The target is a DUF4065 domain-containing protein from Leptospira.

Target sequence: MELNTQQSYFPYDKQKAIEAVSFFLEQVPEKKLAIITIVKLLYFSEREYLINNGEPLFGEELYSLPFGPVVSKTYDIIKSQEKLEKDVQLRKHFARVENFLILKKEFPISRLSRFELRHLKSIFEKFGHYTVAQLMDYCHDKDLTPEWKDPGNSRIPIYHGDLLRVWKVSNEDIKEIAALGDVYHEIEDFQNLSSVS

Starting nanobody, numbered sequentially along the chain: QVQLVESGGGLVQAGGSLRLSCAASGRTNSIKRNGWFRQAPGKERESVAAIYTLTGGTHYADSVKGRFTISRDNSKNTVYLQMNSLKPEDTAVYYCAATRNVIPRSAEEYDYWGQGTQVTVSS

This is the structural model for those sequences.
């Protein structure tokens, strides 16, 4: 069968995720960041938004890796030179050089709200200047990142329900957040403007 | 920029019923959760009931489960609290509240508050 049900309650919003990548790159003069730094910034953006507001930011699939938790879908895109080059818009705006992503041209902000951009800015202010070693230490600290489980040489899914529970969201609220995910999927289906009416 | 106005409070005998209303005006389309809170003299404000605007799900304090019902009329931008089988310990000022946050963890995370309506339950 296709996917692990309920790992992510929400549909993935690639457009928001790519806009956030561009936003983070804009925050540094060189417009260049290590890919692992970007995926950690995206991870904490997603985690903090979800556990504090009960709403998705990107609708990401989350995993524990040996070097800490990551967002999976955006990571797969930005780490792959092939995927960056196949997509006309991504190729126009981004390039990978070794373990770094470079912003070639500002990606237009259209899906991220001003509130969501303020959230991303606060995440960047907290973590954007951490070294990779500092980010890894933070991600391995059980008080700061209690949801991370050491996967050895593999990966372990981080389910939205488990993440919310670890961060003390009540079971009643978790059920409602999952139900909200169903609403988001229904809205996405309607907006695709297929023969559904 | 949301204004909330409660009504329906008053004096009632134990075992009786009251229905509180909370009319919302202003920019209400961003509200994700409505709640009723109450505060008795000398006590902290406590959550009584909540309703999630997009799903319609409800949540109640243990002390009121089975007796109180929260509901929302979207066409009137009004939230209700039907209070049945009232007890003297239900005596309090009742406040309606609203927030953009789906999962407010405390009263402090609610963005908008009414001025409150007194409910008094006599023996």

All structures and binding effects described here are computed, and none has been measured.

What happens when the binder takes K32R and H59L together? K32, in CDR1, forms a salt bridge with the target's E55, and H59, in CDR2, rests against the target's E172.

The pair is expected to help, and this variant becomes the reference, the best design so far, on which the next swap is made. R32 only grazes the target's E55, E176 and L180, and L59 has no lasting contact. Elsewhere, the binder's Y52 settles against E172 and D173 and its T53 gains a backbone hydrogen bond to E176, while its T55 and N101 lose some contacts. The benefit may come from a better-seated CDR2, but neither swap can be credited alone.

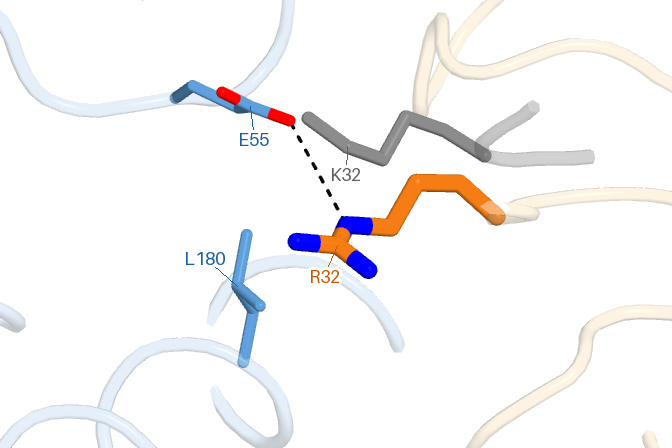
K32R is shown near the target's E55 and L180, with the old side chain in gray, the new one in orange and target residues in blue. Here and below, any dashes link polar atoms that lie close in one sampled model; the text goes by what most predictions agree on, which may be fewer bonds.

How does Y52H fare? The binder's Y52, in CDR2, lies against the target's E172, D173 and E176 and hydrogen-bonds to D173.

Computed binding goes down sharply. The variant cannot be placed reliably on the target, so its contacts are unknown. Histidine keeps a ring but is shorter than tyrosine, and it may be unable to reach D173.

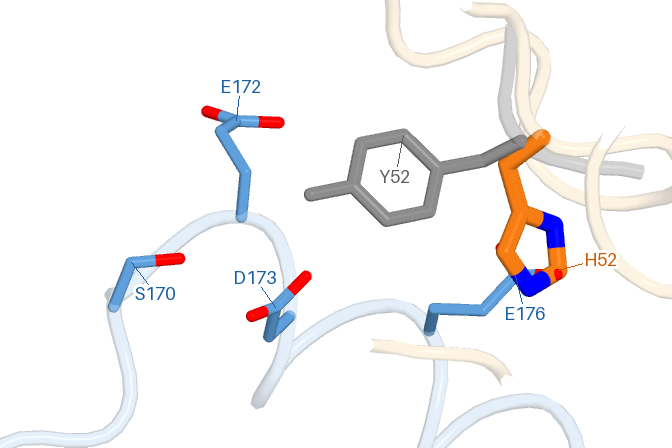
Y52H is laid onto the reference pose beside the target's S170, E172, D173 and E176.

What does R33W do in CDR1? The binder's R33 forms a salt bridge with the target's D173.

This variant is predicted to bind far worse, and no dependable complex emerges. Tryptophan has no positive charge to pair with the aspartate, and its rigid bulk probably suits this acidic surface poorly.

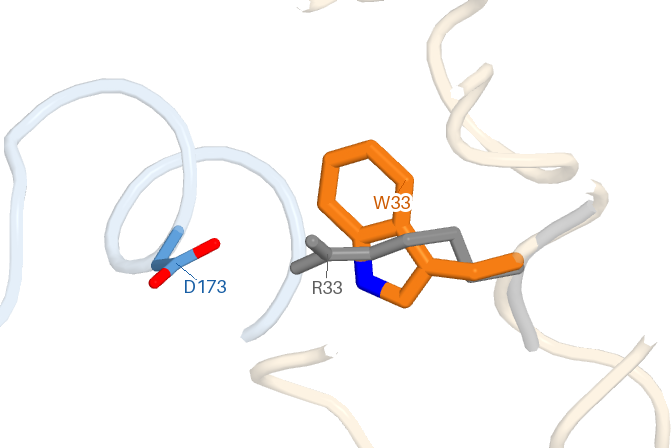
R33W is overlaid on the reference pose next to the target's D173.

What is the effect of N101D, in CDR3? In the reference, the binder's N101 makes only glancing contact with the target's N53.

The swap is expected to hurt badly, and it leaves the binding position uncertain. So faint a contact does not explain the loss. One possibility is that a negative charge is unwelcome near the target loop's backbone carbonyls and E55.

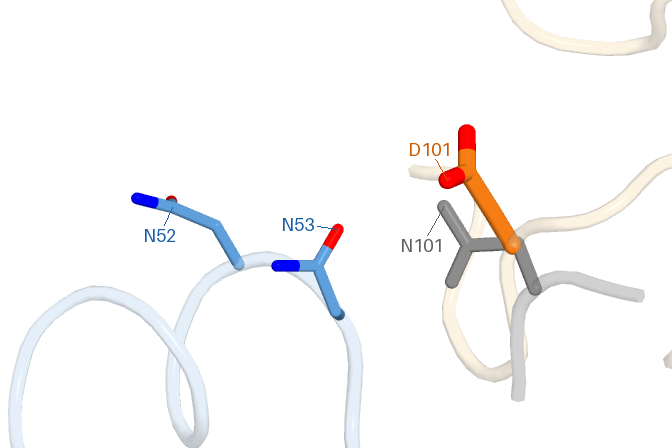
N101D appears with the target's N52 and N53.

How does the design respond to I103Y? The binder's I103, in CDR3, nestles between the target's loop residues N52, N53 and G54 and the helix residue D173.

The result is a much poorer predicted binder. Y103 still meets N52, N53 and D173 and adds the target's I51 and V169, but it leaves G54, and the binder's V102 comes away from E55. The larger ring may fit awkwardly between loop and helix, even though it reaches new neighbors.

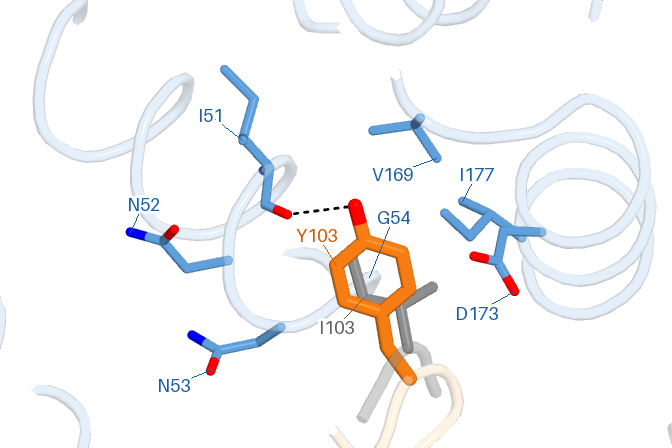
I103Y is shown among the target's I51, N52, N53, G54, V169, D173 and I177.

What about R33S? This puts a small polar residue in place of the binder arginine that pairs with the target's D173.

Computed binding goes down steeply, with no trustworthy placement of the binder. Since both a small and a bulky replacement do badly, the likely cause is the missing salt bridge rather than crowding.

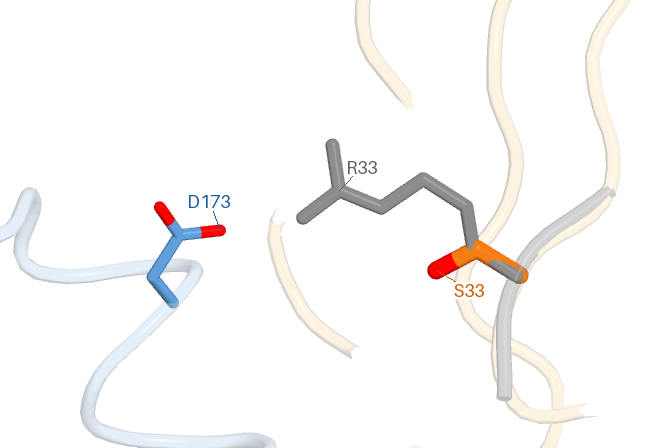
R33S is laid onto the reference pose beside the target's D173.

What comes of N101I? A branched hydrocarbon replaces the binder asparagine that brushes the target's N53.

The variant is predicted to bind much worse. I101 makes no persistent contact, and the contacts alone do not account for the drop. In the starting design, N101 hydrogen-bonds to the backbone of the target's N52, which hints that a neutral amide offers something here that isoleucine cannot.

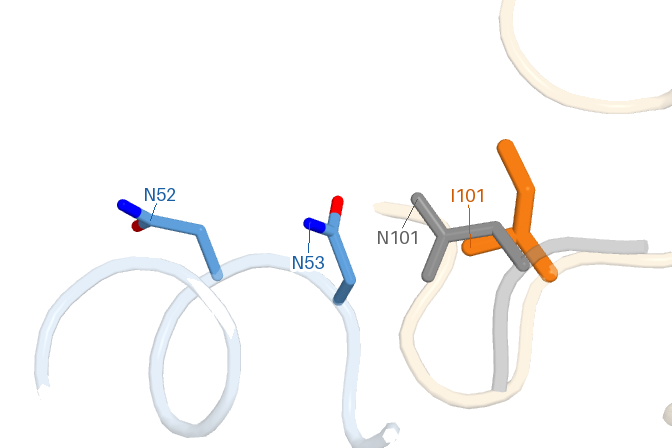
N101I is drawn with the target's N52 and N53.

How does L54K affect the design? The binder's L54, in CDR2, has a backbone hydrogen bond to the target's E176 and lies along E176, A179, L180 and V183.

Computed binding stays about the same, and the reference is kept. K54 touches only L180. The binder's Y52 and T53 lose some contacts with the helix, while its T55 picks up A179 and L180 and its N101 bonds to the backbone of the target's N52. These gains may offset the losses.

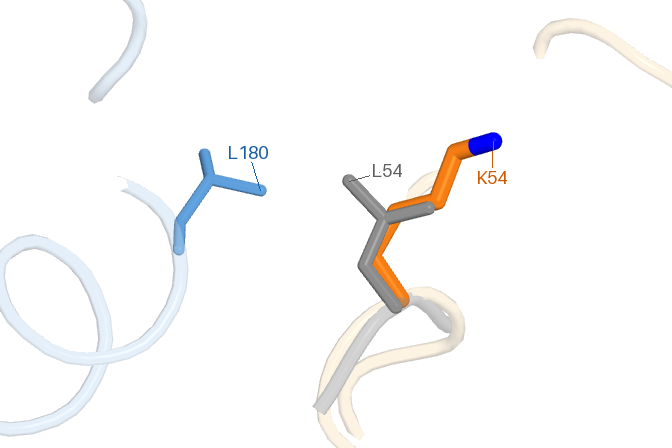
L54K is shown by the target's L180, with the old binder laid onto the new pose.

And L54F? An aromatic ring replaces the same binder leucine, which covers the target's helix at E176, A179, L180 and V183.

This variant is a better predicted binder and becomes the reference. F54 keeps the backbone hydrogen bond and the same neighbors. Its broader face probably covers this largely hydrophobic patch more fully than leucine does.

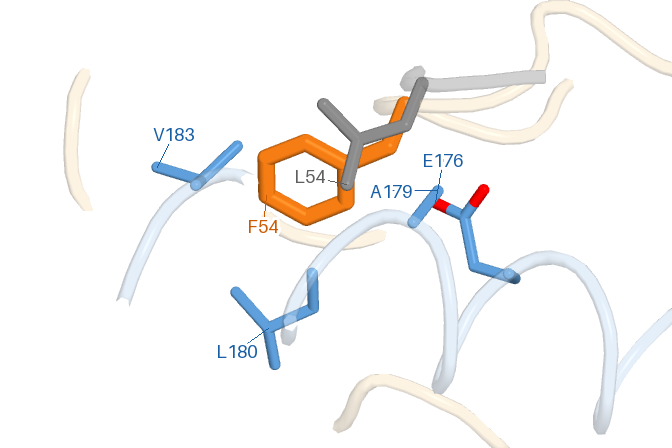
L54F appears with the target's E176, A179, L180 and V183.

What follows from Y52N? The binder's tyrosine sits among the target's E172, D173 and E176, with a hydrogen bond to D173.

The swap is expected to hurt greatly, and no reliable bound arrangement is found. Asparagine can donate a hydrogen bond, but like histidine it is probably too short to deliver one to D173 while staying in touch with the glutamates.

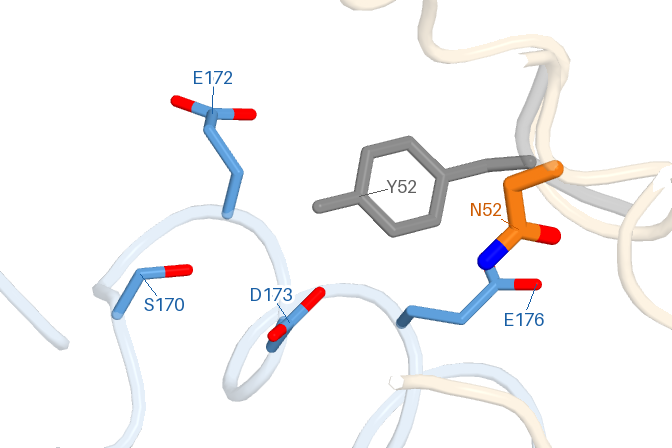
Y52N is overlaid on the reference pose with the target's S170, E172, D173 and E176.

What does V102K change? The binder's V102, in CDR3, forms a backbone-to-backbone hydrogen bond with the target's N53 and leans on G54 and E55.

Computed binding goes down by a wide margin. K102 gives up those loop contacts and lies against the target's E176 instead. The binder's Y52 and T53 lose helix contacts, although its L59 now meets E172. The long, positive side chain may be drawn toward the acidic helix, disturbing both CDR3 and CDR2.

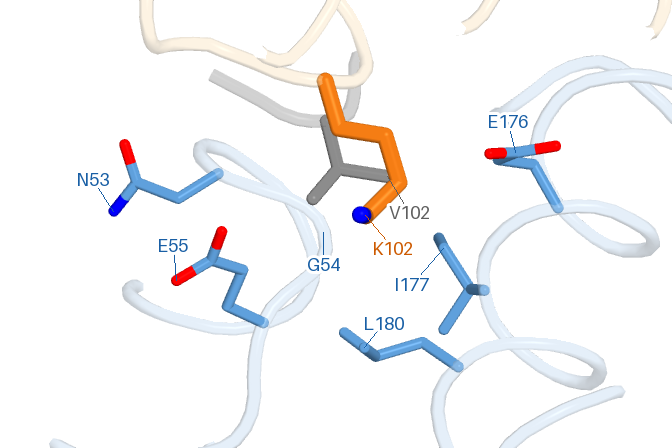
V102K is shown with the target's N53, G54, E55, E176, I177 and L180.

What happens when N101G removes a side chain altogether? In the current reference, the binder's N101 hydrogen-bonds to the backbone of the target's N52.

The variant is predicted to bind worse. G101 only skims the target's N53 and E55, and the binder's R105 loses its bond to the backbone of I51. The binder's R32 gains contact with E55 and L180, and its V102 trades packing against E55 for a backbone hydrogen bond. These adjustments may cushion the loss of the amide without making up for it.

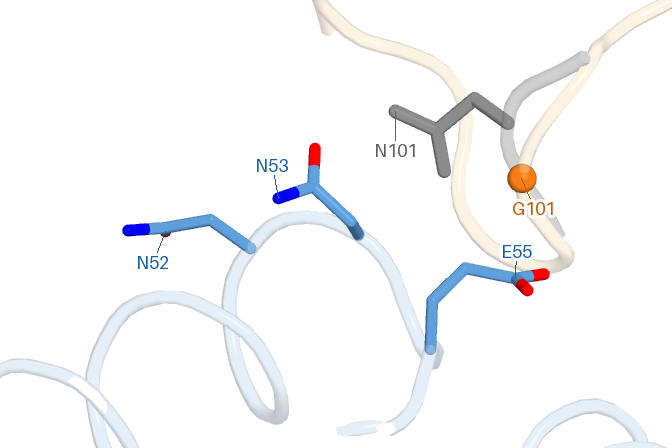
N101G is drawn beside the target's N52, N53 and E55.

How do Y52E and R100H fare as a pair? The binder's Y52 contacts the target's E172, D173 and E176, while its R100, in CDR3, lightly brushes E55.

Together they make a far poorer predicted binder, whose position on the target is unresolved. A glutamate among acidic target residues would probably be repelled, but the effects of the two swaps cannot be separated.

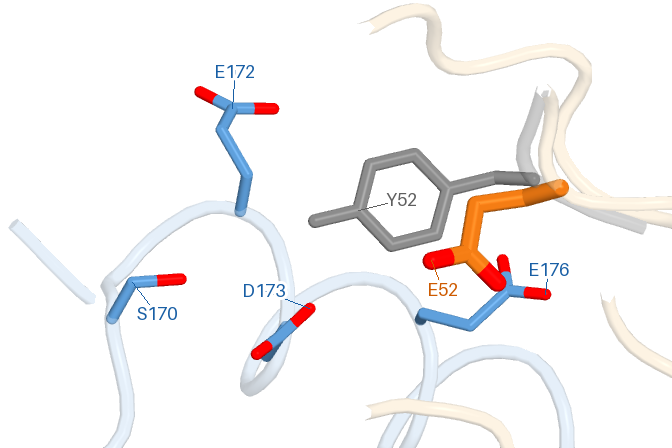
Y52E is laid onto the reference pose near the target's S170, E172, D173 and E176.

What is the result of V102A? This trims the binder valine that touches the target's G54 and E55 and pairs its backbone with that of N53.

The variant is predicted to bind about as well as the reference, so valine stays. A102 retains the backbone bond and the G54 contact, while the binder's R32 reaches the target's L180 and hydrogen-bonds to Y184. Set beside V102K, this suggests that the backbone pairing matters more than valine's bulk.

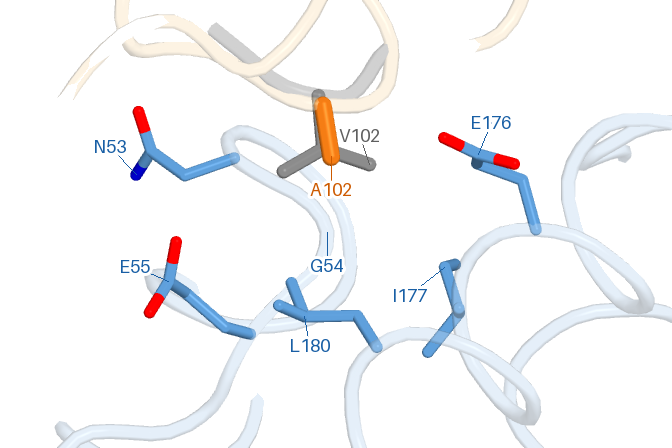
V102A appears among the target's N53, G54, E55, E176, I177 and L180.

Where does Y52R lead? The binder tyrosine being replaced hydrogen-bonds to the target's D173 and is flanked by E172 and E176.

Computed binding goes up, and this variant becomes the reference. R52 stays against both glutamates and forms a salt bridge with D173. Arginine seems to supply the reach that histidine and asparagine lack, along with a charge that complements the acidic helix.

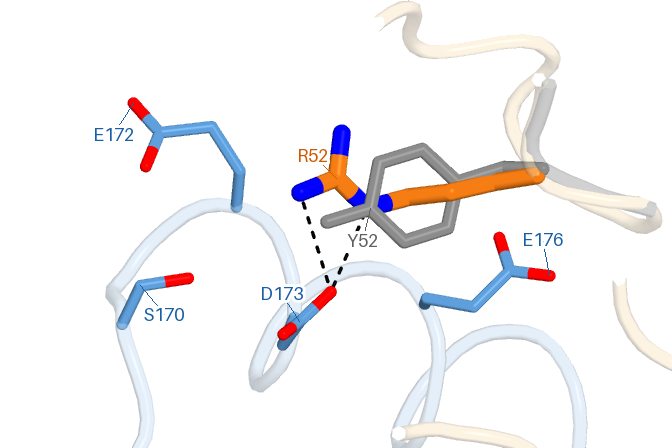
Y52R is shown with the target's S170, E172, D173 and E176.

How does N101Y turn out? The binder's N101 now both hydrogen-bonds to the backbone of the target's N52 and rests against N53.

It is expected to hurt severely. Y101 touches the target's N53 and F115, but the hydrogen bond is gone and the binder shifts. Its V102 loses the target's E55, and its I103 loses N52 and I177. Making room for the ring probably pulls CDR3 out of place.

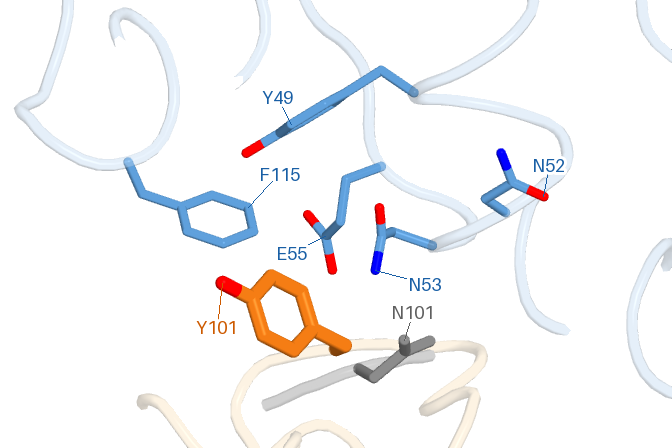
N101Y is drawn with the target's Y49, N52, N53, E55 and F115.

What do T55P and I103R do together? The binder's T55, in CDR2, touches the target's K175 and makes both backbone and side-chain hydrogen bonds to E176. Its I103 fits against the target's N52, N53, G54, D173 and I177.

This variant is predicted to bind far worse, and no credible docking emerges. Proline lacks threonine's hydroxyl and backbone NH, and arginine may be too long and polar for the isoleucine's niche. Either swap, or both, could be responsible.

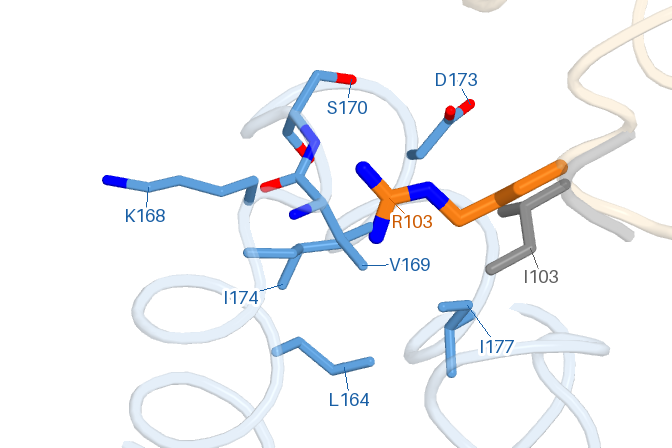
I103R is overlaid on the reference pose among target residues including V169, S170, D173 and I177.

The best design overall is the reference established by Y52R. It carries K32R, Y52R, L54F and H59L, and it is predicted to bind far better than the starting nanobody, with a confidently modelled interface.

Final sequence: QVQLVESGGGLVQAGGSLRLSCAASGRTNSIRRNGWFRQAPGKERESVAAIRTFTGGTLYADSVKGRFTISRDNSKNTVYLQMNSLKPEDTAVYYCAATRNVIPRSAEEYDYWGQGTQVTVSS

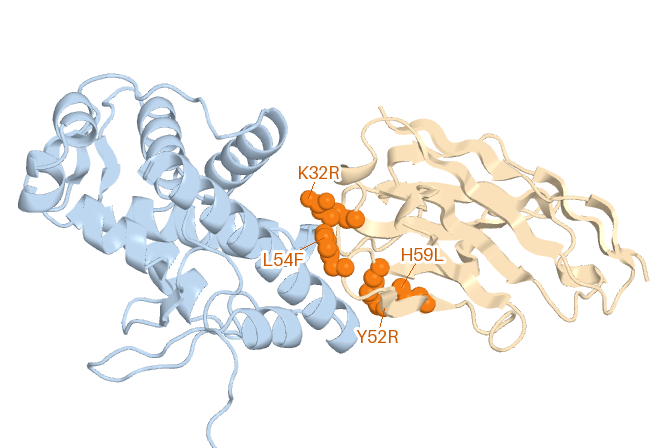
The whole final complex is shown with the target in pale blue, the binder in pale orange and the side chains that differ from the start as orange spheres.

What, then, does this target want from a binder? Along the target's helix, the predictions favor long, positive side chains facing the acidic residues, with the binder's R33 and R52 both forming salt bridges to D173. They also favor phenylalanine at binder position 54, over the target's A179, L180 and V183, while the binder's T53, F54 and T55 hydrogen-bond to E176. The binder's R32 pairs with E55 in the final model, though its effect is never separated from that of L59.

At the target's loop, the predictions favor a compact CDR3: asparagine at 101 to bond with the backbone of N52, a small residue such as valine or alanine at 102 to preserve the backbone pairing with N53, and isoleucine at 103 between loop and helix. The binder's R105 adds a bond to the backbone of I51. The predictions argue against losing the charge at binder position 33, shortening 52, replacing the amide at 101, or putting lysine at 102 or tyrosine at 103. Even against this acidic site, added positive charge is expected to help only where it meets a partner and leaves the surrounding contacts intact.